# Tuning a nanobody against a DUF1492 protein

The target was a DUF1492 domain-containing protein from Bacillales, possibly a single domain of it.

Target sequence: MNWLKGYWELEEEIATSEKKLKQLQGDPSIQILESFIEEKKNTKTELVELVSTFKWLGNVILKLKYIDGMTLENIAAHLGFSASYIYKKHAELMNTMKGEVN

Starting nanobody, numbered sequentially along the chain: QVQLQESGGGLVQAGGSLRLSCAVSGSVSSINIIDWYRQAPGKQRELVASLLKTGITNYADSVKGRFTITRDNAKNTVYLQMNSLKPEDTAVYYCHAFEVDDDNDGTEYHYWGQGTQVTVSS

Here is the predicted structure of the unmutated complex.
Amino acid sequence: MNWLKGYWELEEEIATSEKKLKQLQGDPSIQILESFIEEKKNTKTELVELVSTFKWLGNVILKLKYIDGMTLENIAAHLGFSASYIYKKHAELMNTMKGEVN
Amino acid sequence: QVQLQESGGGLVQAGGSLRLSCAVSGSVSSINIIDWYRQAPGKQRELVASLLKTGITNYADSVKGRFTITRDNAKNTVYLQMNSLKPEDTAVYYCHAFEVDDDNDGTEYHYWGQGTQVTVSS
């Protein structure tokens, strides 16, 4: 199962719903939206307990690649992983981000 | 297999210091990351500090400048030095290890210790 895809989907859903909540003014459906947000936050909490190491590592790889401009081979050496693993992990991160756009 | 045993928890006054130890045994040379997590009652487990085998560290914002993660390779032990402790640091602290098995298509393994209680009194 792709835990990172599920996590980013929940993050986006919460952020979108919270933005919508701030736009509502006097709407009777506010309680329903608040309950939906709370439920999604609880689900996110359970996922974070299971996958938090993956989020941190993925974020470091993306920063080193796209902010610091490192090659994936140099990232692997820098972090102490095989190049093969870093190529695979980077591909997984890109596919998760692509799936979120769809 | 990798086994992790935490120690060094206890009761300490606010402003005090404590050093946690995580003794690592088994196939230790394959471990890529050793971290500390903590979980307060009724809260989710959160990452506190990470140490990569290359020496790179990362810290949660809430502990930066107060906590330090280090390693003694001769003893296969990772330490969490906790200074300027606050009541908010009260939690069970868990050692965690992350390993990638390159011989098995990059399979990822997670190992957890049983935890050590840290209680910070005001």
């Amino acid at each position: 199962m792709n835990w990172l895809k599920g996590y980013w989907e929940l993050e986006e859903e919460i952020a979108t719903s919270e933005k919508k909540l701030k736009q509502l003014q006097g709407d009777p459906s506010i309680q329903i939206l608040e309950s939906f947000i709370e439920e999604k936050k609880n689900t996110k909490t359970e996922l974070v307990e299971l996958v938090s190491t993956f989020k941190w590592l993925g974020n470091v790889i993306l920063k080193l690649k796209y902010i610091d401009g490192m090659t994936l081979e140099n990232i692997a050496a820098h972090l102490g992983f095989s190049a093969s693993y870093i190529y695979k992990k980077h591909a997984e991160l890109m596919n998760t981000m692509k799936g979120e756009v769809n | 297999q990798v086994q992790l045993q935490e120690s060094g928890g206890g009761l300490v006054q606010a402003g005090g210091s404590l050093r946690l130890s995580c003794a690592v045994s088994g196939s230790v040379s394959s471990i890529n990351i050793i971290d500390w997590y903590r979980q307060a009652p009724g809260k989710q487990r959160e990452l506190v500090a990470s140490l990569l085998k290359t020496g790179i560290t990362n810290y949660a914002d809430s502990v930066k400048g107060r906590f330090t993660i280090t390693r003694d390779n001769a003893k296969n032990t990772v330490y969490l030095q906790m200074n300027s402790l606050k009541p908010e640091d009260t939690a069970v602290y868990y050692c965690h290890a992350f390993e990638v098995d390159d011989d098995n298509d990059g399979t990822e393994y997670h190992y957890w210790g049983q935890g050590t209680q840290v209680t910070v009194s005001s």

All structures and binding effects described here were computed, not measured.

## The CDR loops along target H78 to K88

The first mutant, I56S + D105W, scored below the starting nanobody, which remained the template, the best design so far. In CDR2, I56 had rested against target H78, whereas serine made no lasting contact, and nearby K53 and T54 lost their packing against target G80 and L79, respectively. In CDR3, W105 kept the backbone hydrogen bond to target K88, and G106 added another. The loosened CDR2 was the likelier cause, although the two mutations were not separated.

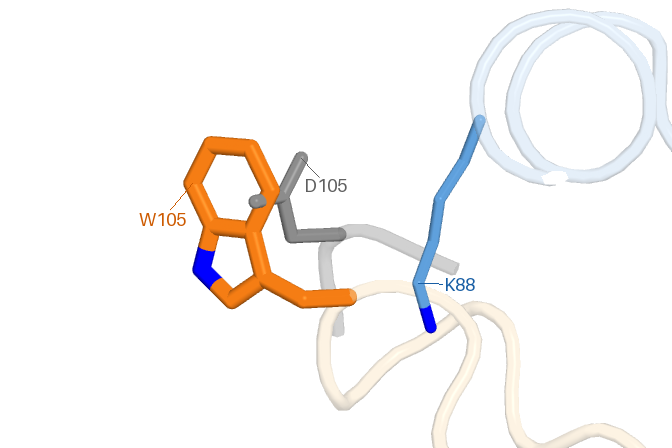
D105W beside target K88, with the old side chain in gray, the new one in orange and the target in blue. Throughout, dashed lines are the polar contacts of just the one model drawn; a bond that most other predictions lack is treated as absent in the text.

For F98R in CDR3, the predicted effect was negative. The phenylalanine had lain against target F54, L57 and F81, and with arginine the complex could not be modelled reliably. A charged group was probably a poor match for this hydrophobic patch.

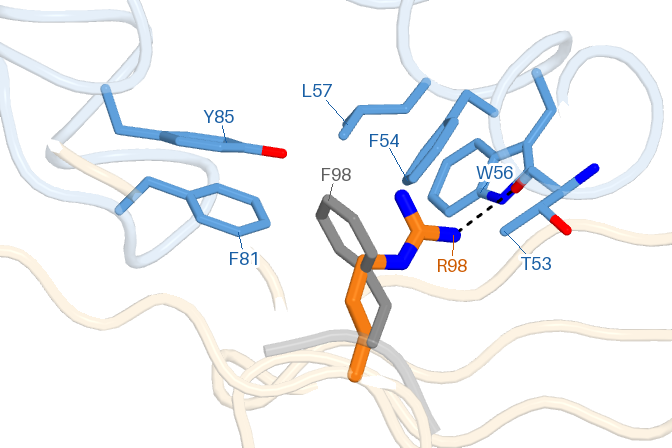
F98R among target F54, W56, L57, F81 and Y85.

N32Y, in CDR1, scored below the template. Asparagine had hydrogen-bonded to the backbone of target G80 while leaning on target F81. The mutant found no dependable placement, so it can only be inferred that the bulky ring failed to reproduce this close polar fit.

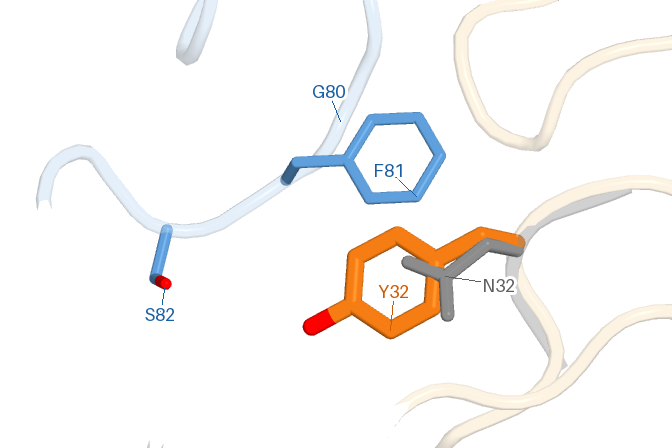
N32Y laid onto the template's pose, near target G80, F81 and S82.

D102E scored level with the template and was not kept. Lengthening this CDR3 acid exchanged a hydrogen bond to target S82 for simple packing against it. Binder H110 and W112 also picked up contacts with target L50 and E49, respectively, without any net benefit.

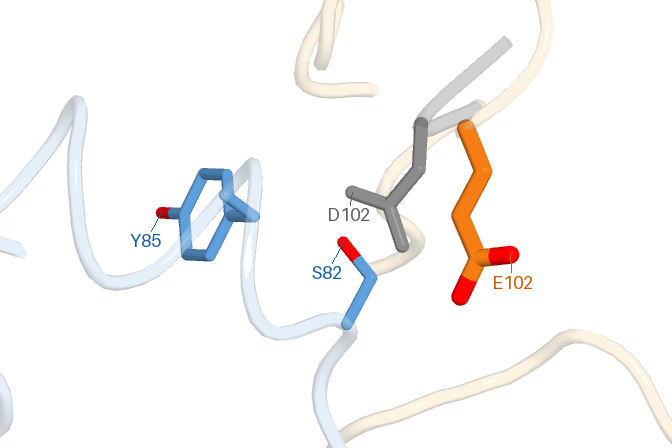
D102E next to target S82 and Y85.

## Around target F81 and the CDR3 tip

The predicted effect of N32R + D102E was negative. The original residues had hydrogen-bonded to target G80 and S82, but the mutant's position on the target was too uncertain to assign contacts. Since D102E alone had been neutral, the arginine was probably responsible.

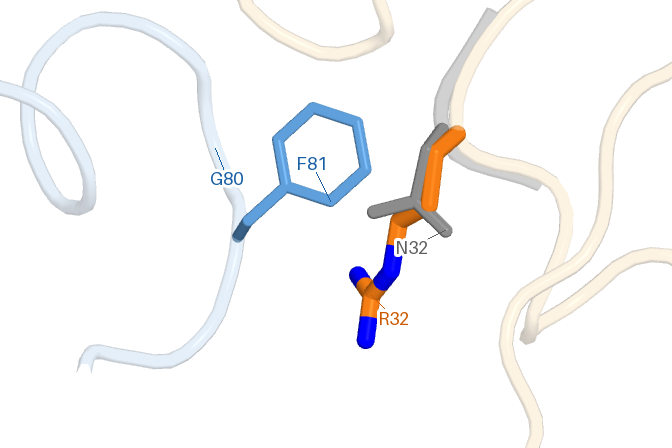
N32R beside target G80 and F81.

S50L + F98Q scored below the template. In CDR2, leucine touched target W56 just as serine had. Glutamine at 98 formed a hydrogen bond to target Y85 but gave up the ring's contacts with target F54, L57 and F81. Together with F98R, this suggested that a polar side chain could not replace the aromatic packing.

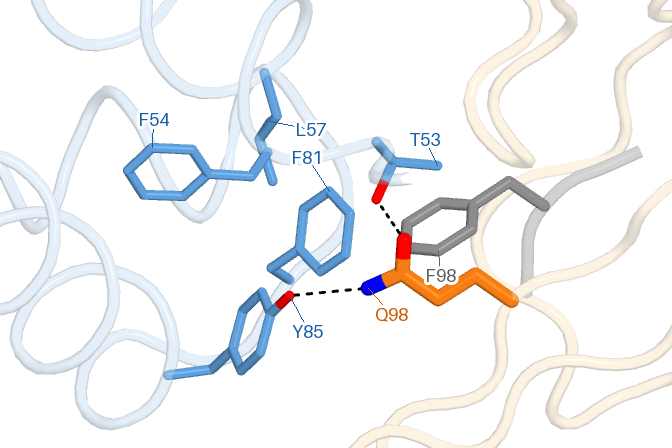
F98Q with target F54, L57, F81 and Y85.

N32E had a strongly negative predicted effect. No trustworthy model showed what replaced the asparagine's contacts with target G80 and F81. Unlike an amide, a carboxylate cannot donate a hydrogen bond, and tyrosine, arginine and glutamate are all larger than asparagine, so the site appeared to prefer a short, neutral polar group.

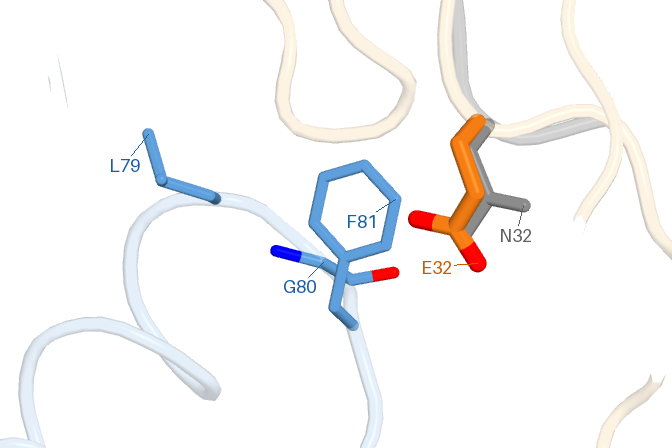
N32E laid onto the template's pose, near target L79, G80 and F81.

L52F, in CDR2, scored above the template and replaced it. Leucine had contacted target W56 and L79, while phenylalanine lay against target L57, L79 and F81. The broader ring seemed to fill this hydrophobic patch more fully, and as the only mutation it accounted for the gain.

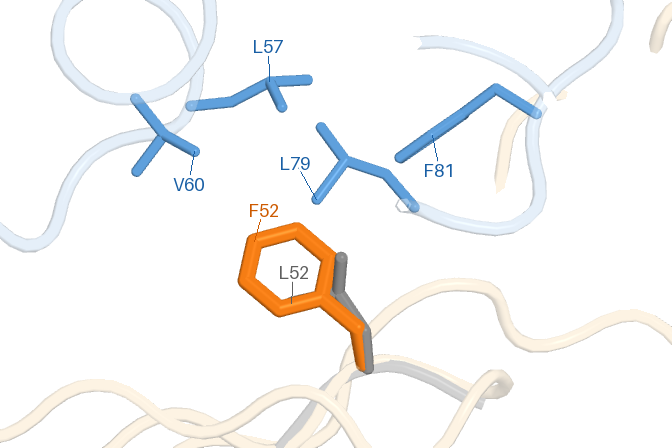
L52F among target L57, V60, L79 and F81, with the old binder laid onto the new pose.

The predicted effect of D105G was neutral, and the template kept its aspartate. Glycine preserved the hydrogen bond to target K88. That bond came from the binder's backbone, which probably explains why the side chain was dispensable.

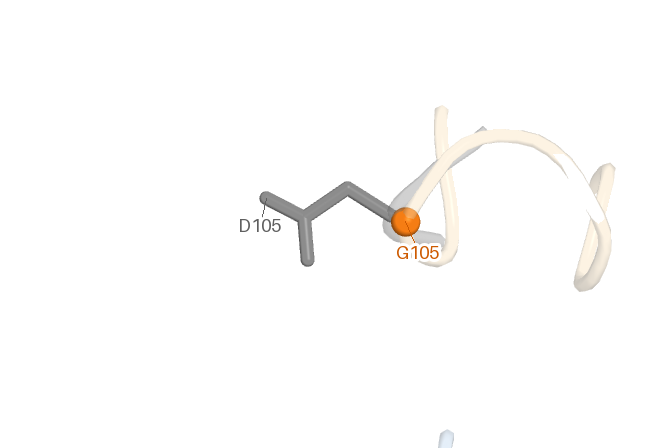
D105G with the old binder laid onto the new pose and no target residue near enough to draw.

## CDR2 and its neighbours at the target helices

I33V + F52I scored below the template. Shortening CDR1 residue 33 left it only grazing target F81. Isoleucine at 52 reached target V60 and L79 but no longer L57 or F81, the nanobody shifted, and its F98 lost target L57 too. Both mutations removed hydrophobic bulk from the same patch, so either could have contributed.

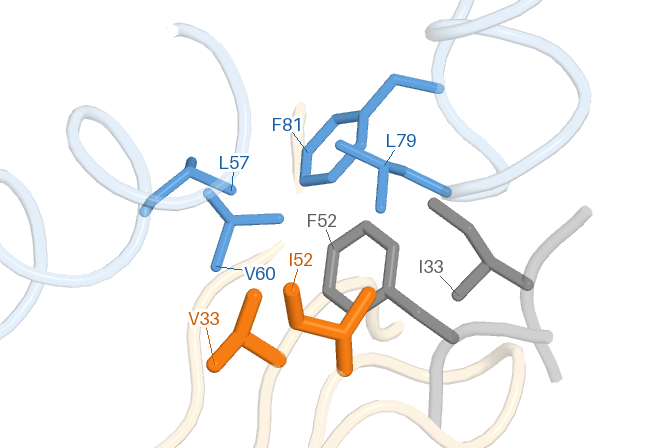
I33V + F52I with target L57, V60, L79 and F81.

For I56V + H96K the predicted effect was positive, and both mutations entered the template. Valine lay against target H78 as isoleucine had. In CDR3, H96 had made no stable contact, and lysine only brushed target W56. These small differences did not explain the gain or show which mutation supplied it.

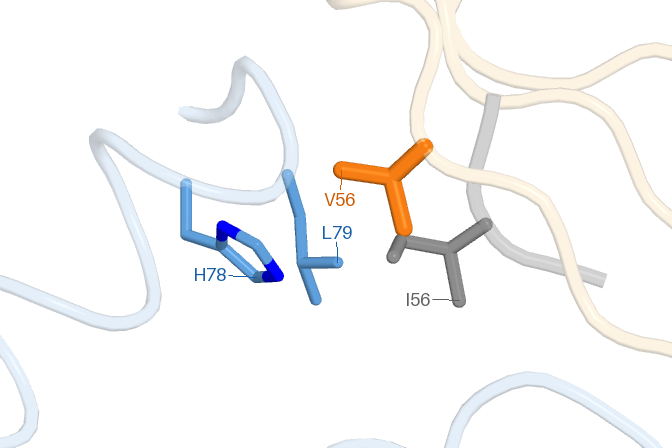
I56V beside target H78 and L79.

V56K + D105S scored below the new template. Lysine still contacted target H78, but serine lost the backbone hydrogen bond to target K88 and scarcely reached it. Binder K53 came away from target G80, while binder I33 gained target L57. Either the lost bond or the disturbed CDR2 could have been the cost.

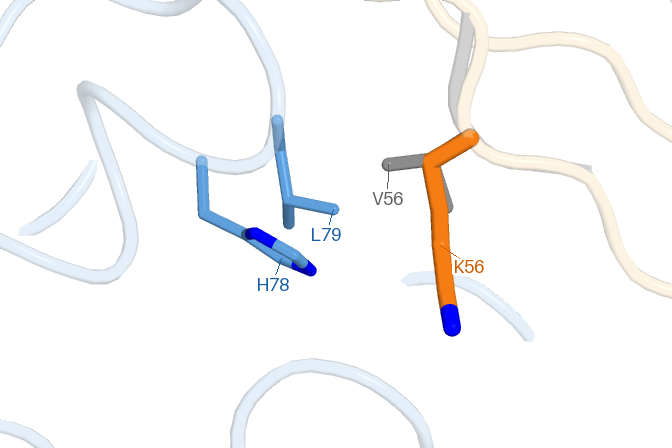
V56K near target H78 and L79, with the old binder laid onto the new pose.

I33P + H110G scored about the same as the template and was set aside. Residue 33 moved from target F81 to target W56, and glycine removed the faint contact of CDR3 residue H110 with that tryptophan. Binder N32 gained a hydrogen bond to the backbone of target L79 as binder T54 lost its packing there, so the changes may have cancelled.

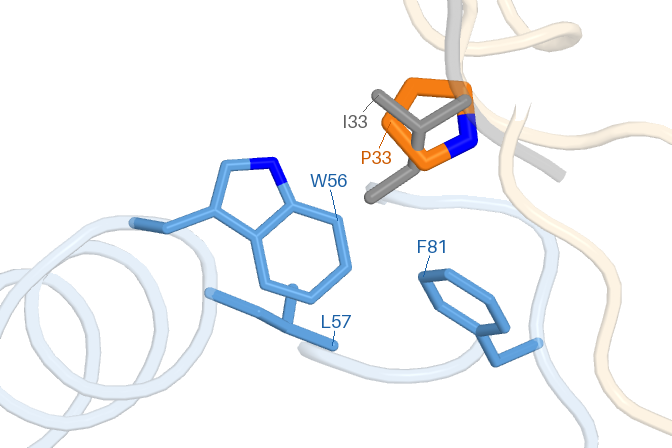
I33P with target W56, L57 and F81.

F52L + K53R scored far below the template. By now the F52 ring spanned target L57, V60, L79 and F81, whereas leucine fell back to target W56 and L79. Arginine also loosened the contact that K53 had made with target G80. Given the earlier result for L52F alone, losing the ring probably caused much of the drop.

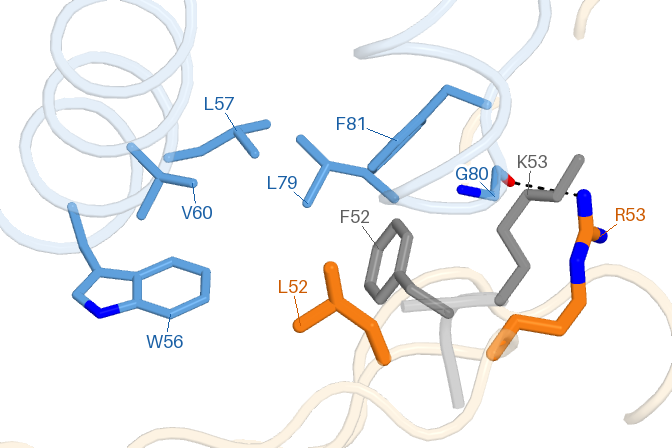
F52L + K53R among target W56, L57, V60, L79, G80 and F81.

The predicted effect of F52I + T54S was strongly negative. Of the ring's partners, isoleucine retained only target L79. Serine kept threonine's hydrogen bond to the backbone of target H78 and added one to that of L79, but stopped packing against the histidine. The nanobody shifted, with its K53 leaving target G80 and its F98 leaving target L57. The added bond apparently could not repay the lost packing.

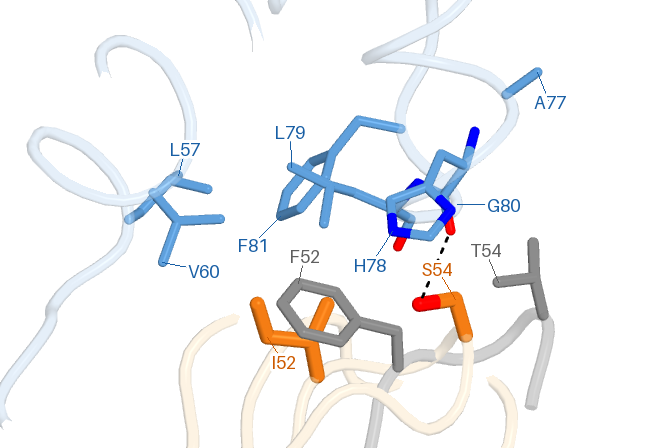
F52I + T54S with target L57, V60, H78, L79 and F81.

F52L + D102E scored far below the template. Leucine again reached only target W56 and L79, and binder S50 regained contact with that tryptophan. E102 hydrogen-bonded to both the side chain and backbone of target S82, aspartate's former partner. Because D102E had been neutral earlier, the result again pointed to the missing ring.

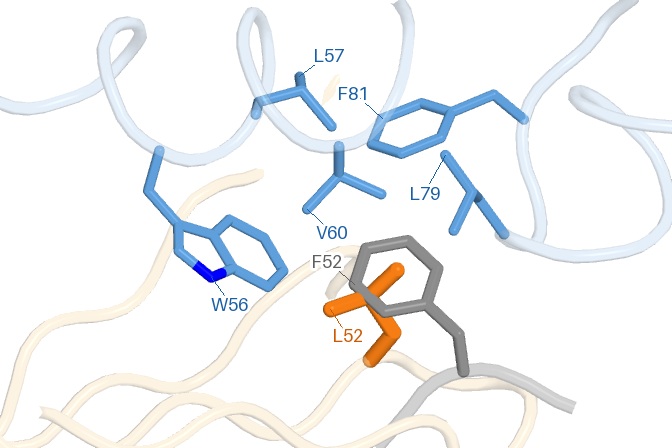
F52L among target W56, L57, V60, L79 and F81.

## Target W56 and the polar rim

I33M + N58D had a positive predicted effect and became the template. Methionine lay against target W56, where isoleucine had contacted target F81. In CDR2, N58 had only skimmed target V60, while aspartate settled against it and formed a salt bridge with target K63. Binder F98 also traded target L57 for Y85. The new charge pair was a plausible source of the gain, but neither mutation was tested alone.

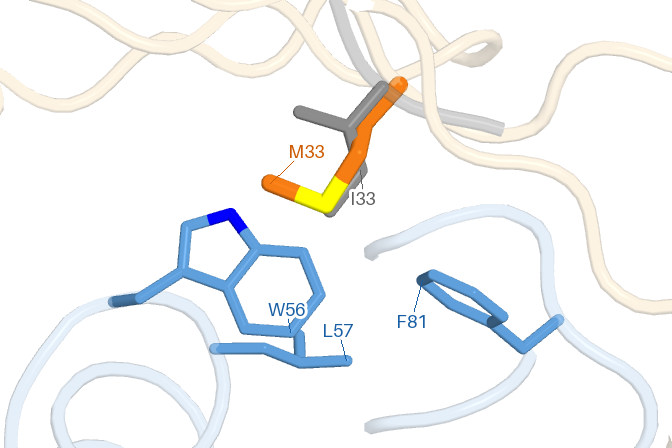
I33M beside target W56, L57 and F81.

V56N + K96I scored far below this template. Asparagine hydrogen-bonded to the backbone and side chain of target H78 but lost valine's contact with target L79, and binder K53 left target G80. Isoleucine at 96 lacked lysine's light touch on target W56. That tryptophan gained a hydrogen bond from binder S50 but lost one from binder D35, along with the packing of binder F98. K96 may have helped organize these neighbours, though its role could not be separated from that of V56.

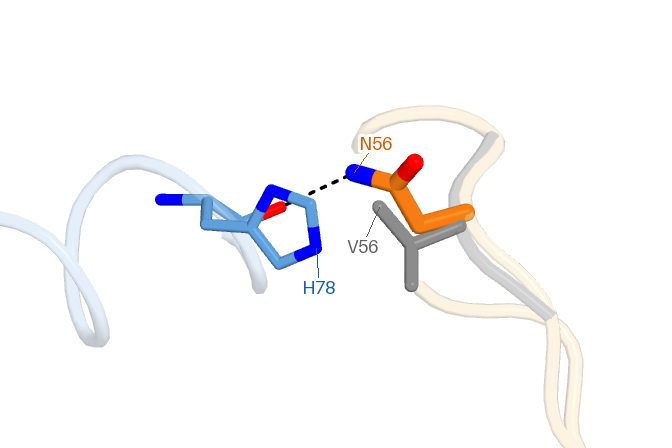
V56N beside target H78, with the old binder laid onto the new pose.

G106N, in CDR3, scored level with the template and was not adopted. Glycine had hardly reached target Y85 and K88, whereas asparagine rested against both and hydrogen-bonded to target S84. The contacts did not explain why this brought no gain.

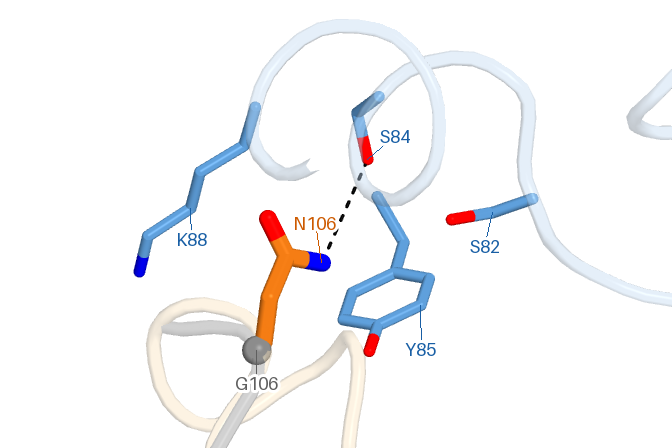
G106N with target S82, S84, Y85 and K88.

## The whole interface

The best design carried I33M + L52F + I56V + N58D + H96K. It scored far above the starting nanobody, and its interface was predicted with moderate confidence.

Final sequence: QVQLQESGGGLVQAGGSLRLSCAVSGSVSSINMIDWYRQAPGKQRELVASLFKTGVTDYADSVKGRFTITRDNAKNTVYLQMNSLKPEDTAVYYCKAFEVDDDNDGTEYHYWGQGTQVTVSS

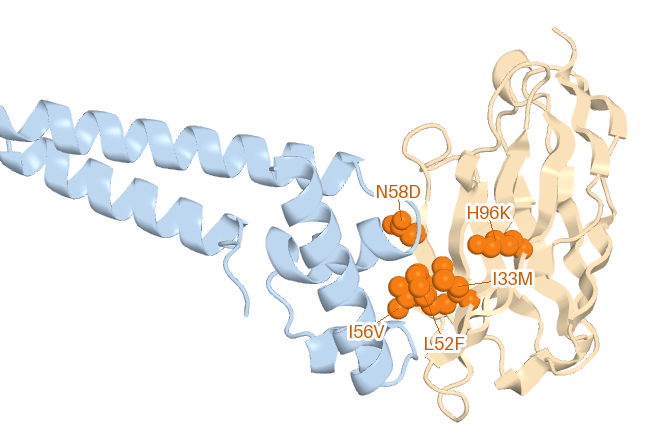
The final complex, with the target in pale blue, the binder in pale orange and the side chains that differ from the start as orange spheres.

Above all, the predictions favored aromatic packing on the target's hydrophobic face: binder F52 against target L57, V60, L79 and F81, and binder F98 against target W56, F81 and Y85. They also favored the short amide of binder N32 at the backbone of target G80.

Support for other choices came only from paired mutations. These were a small hydrophobic V56 and the original T54 against target H78 and L79, an acidic D58 facing target K63, and M33 and K96 near target W56. Binder D35 hydrogen-bonded to target W56 and binder E108 paired with target K89, but neither was varied. Binder positions 102, 105 and 106 each tolerated a single mutation without improving.

The predictions argued against aliphatic replacements at binder position 52, polar or charged ones at 98, and larger or charged ones at 32. Mutants that gained hydrogen bonds while giving up hydrophobic packing generally scored below the template, so preserving that packing was the better route to predicted affinity.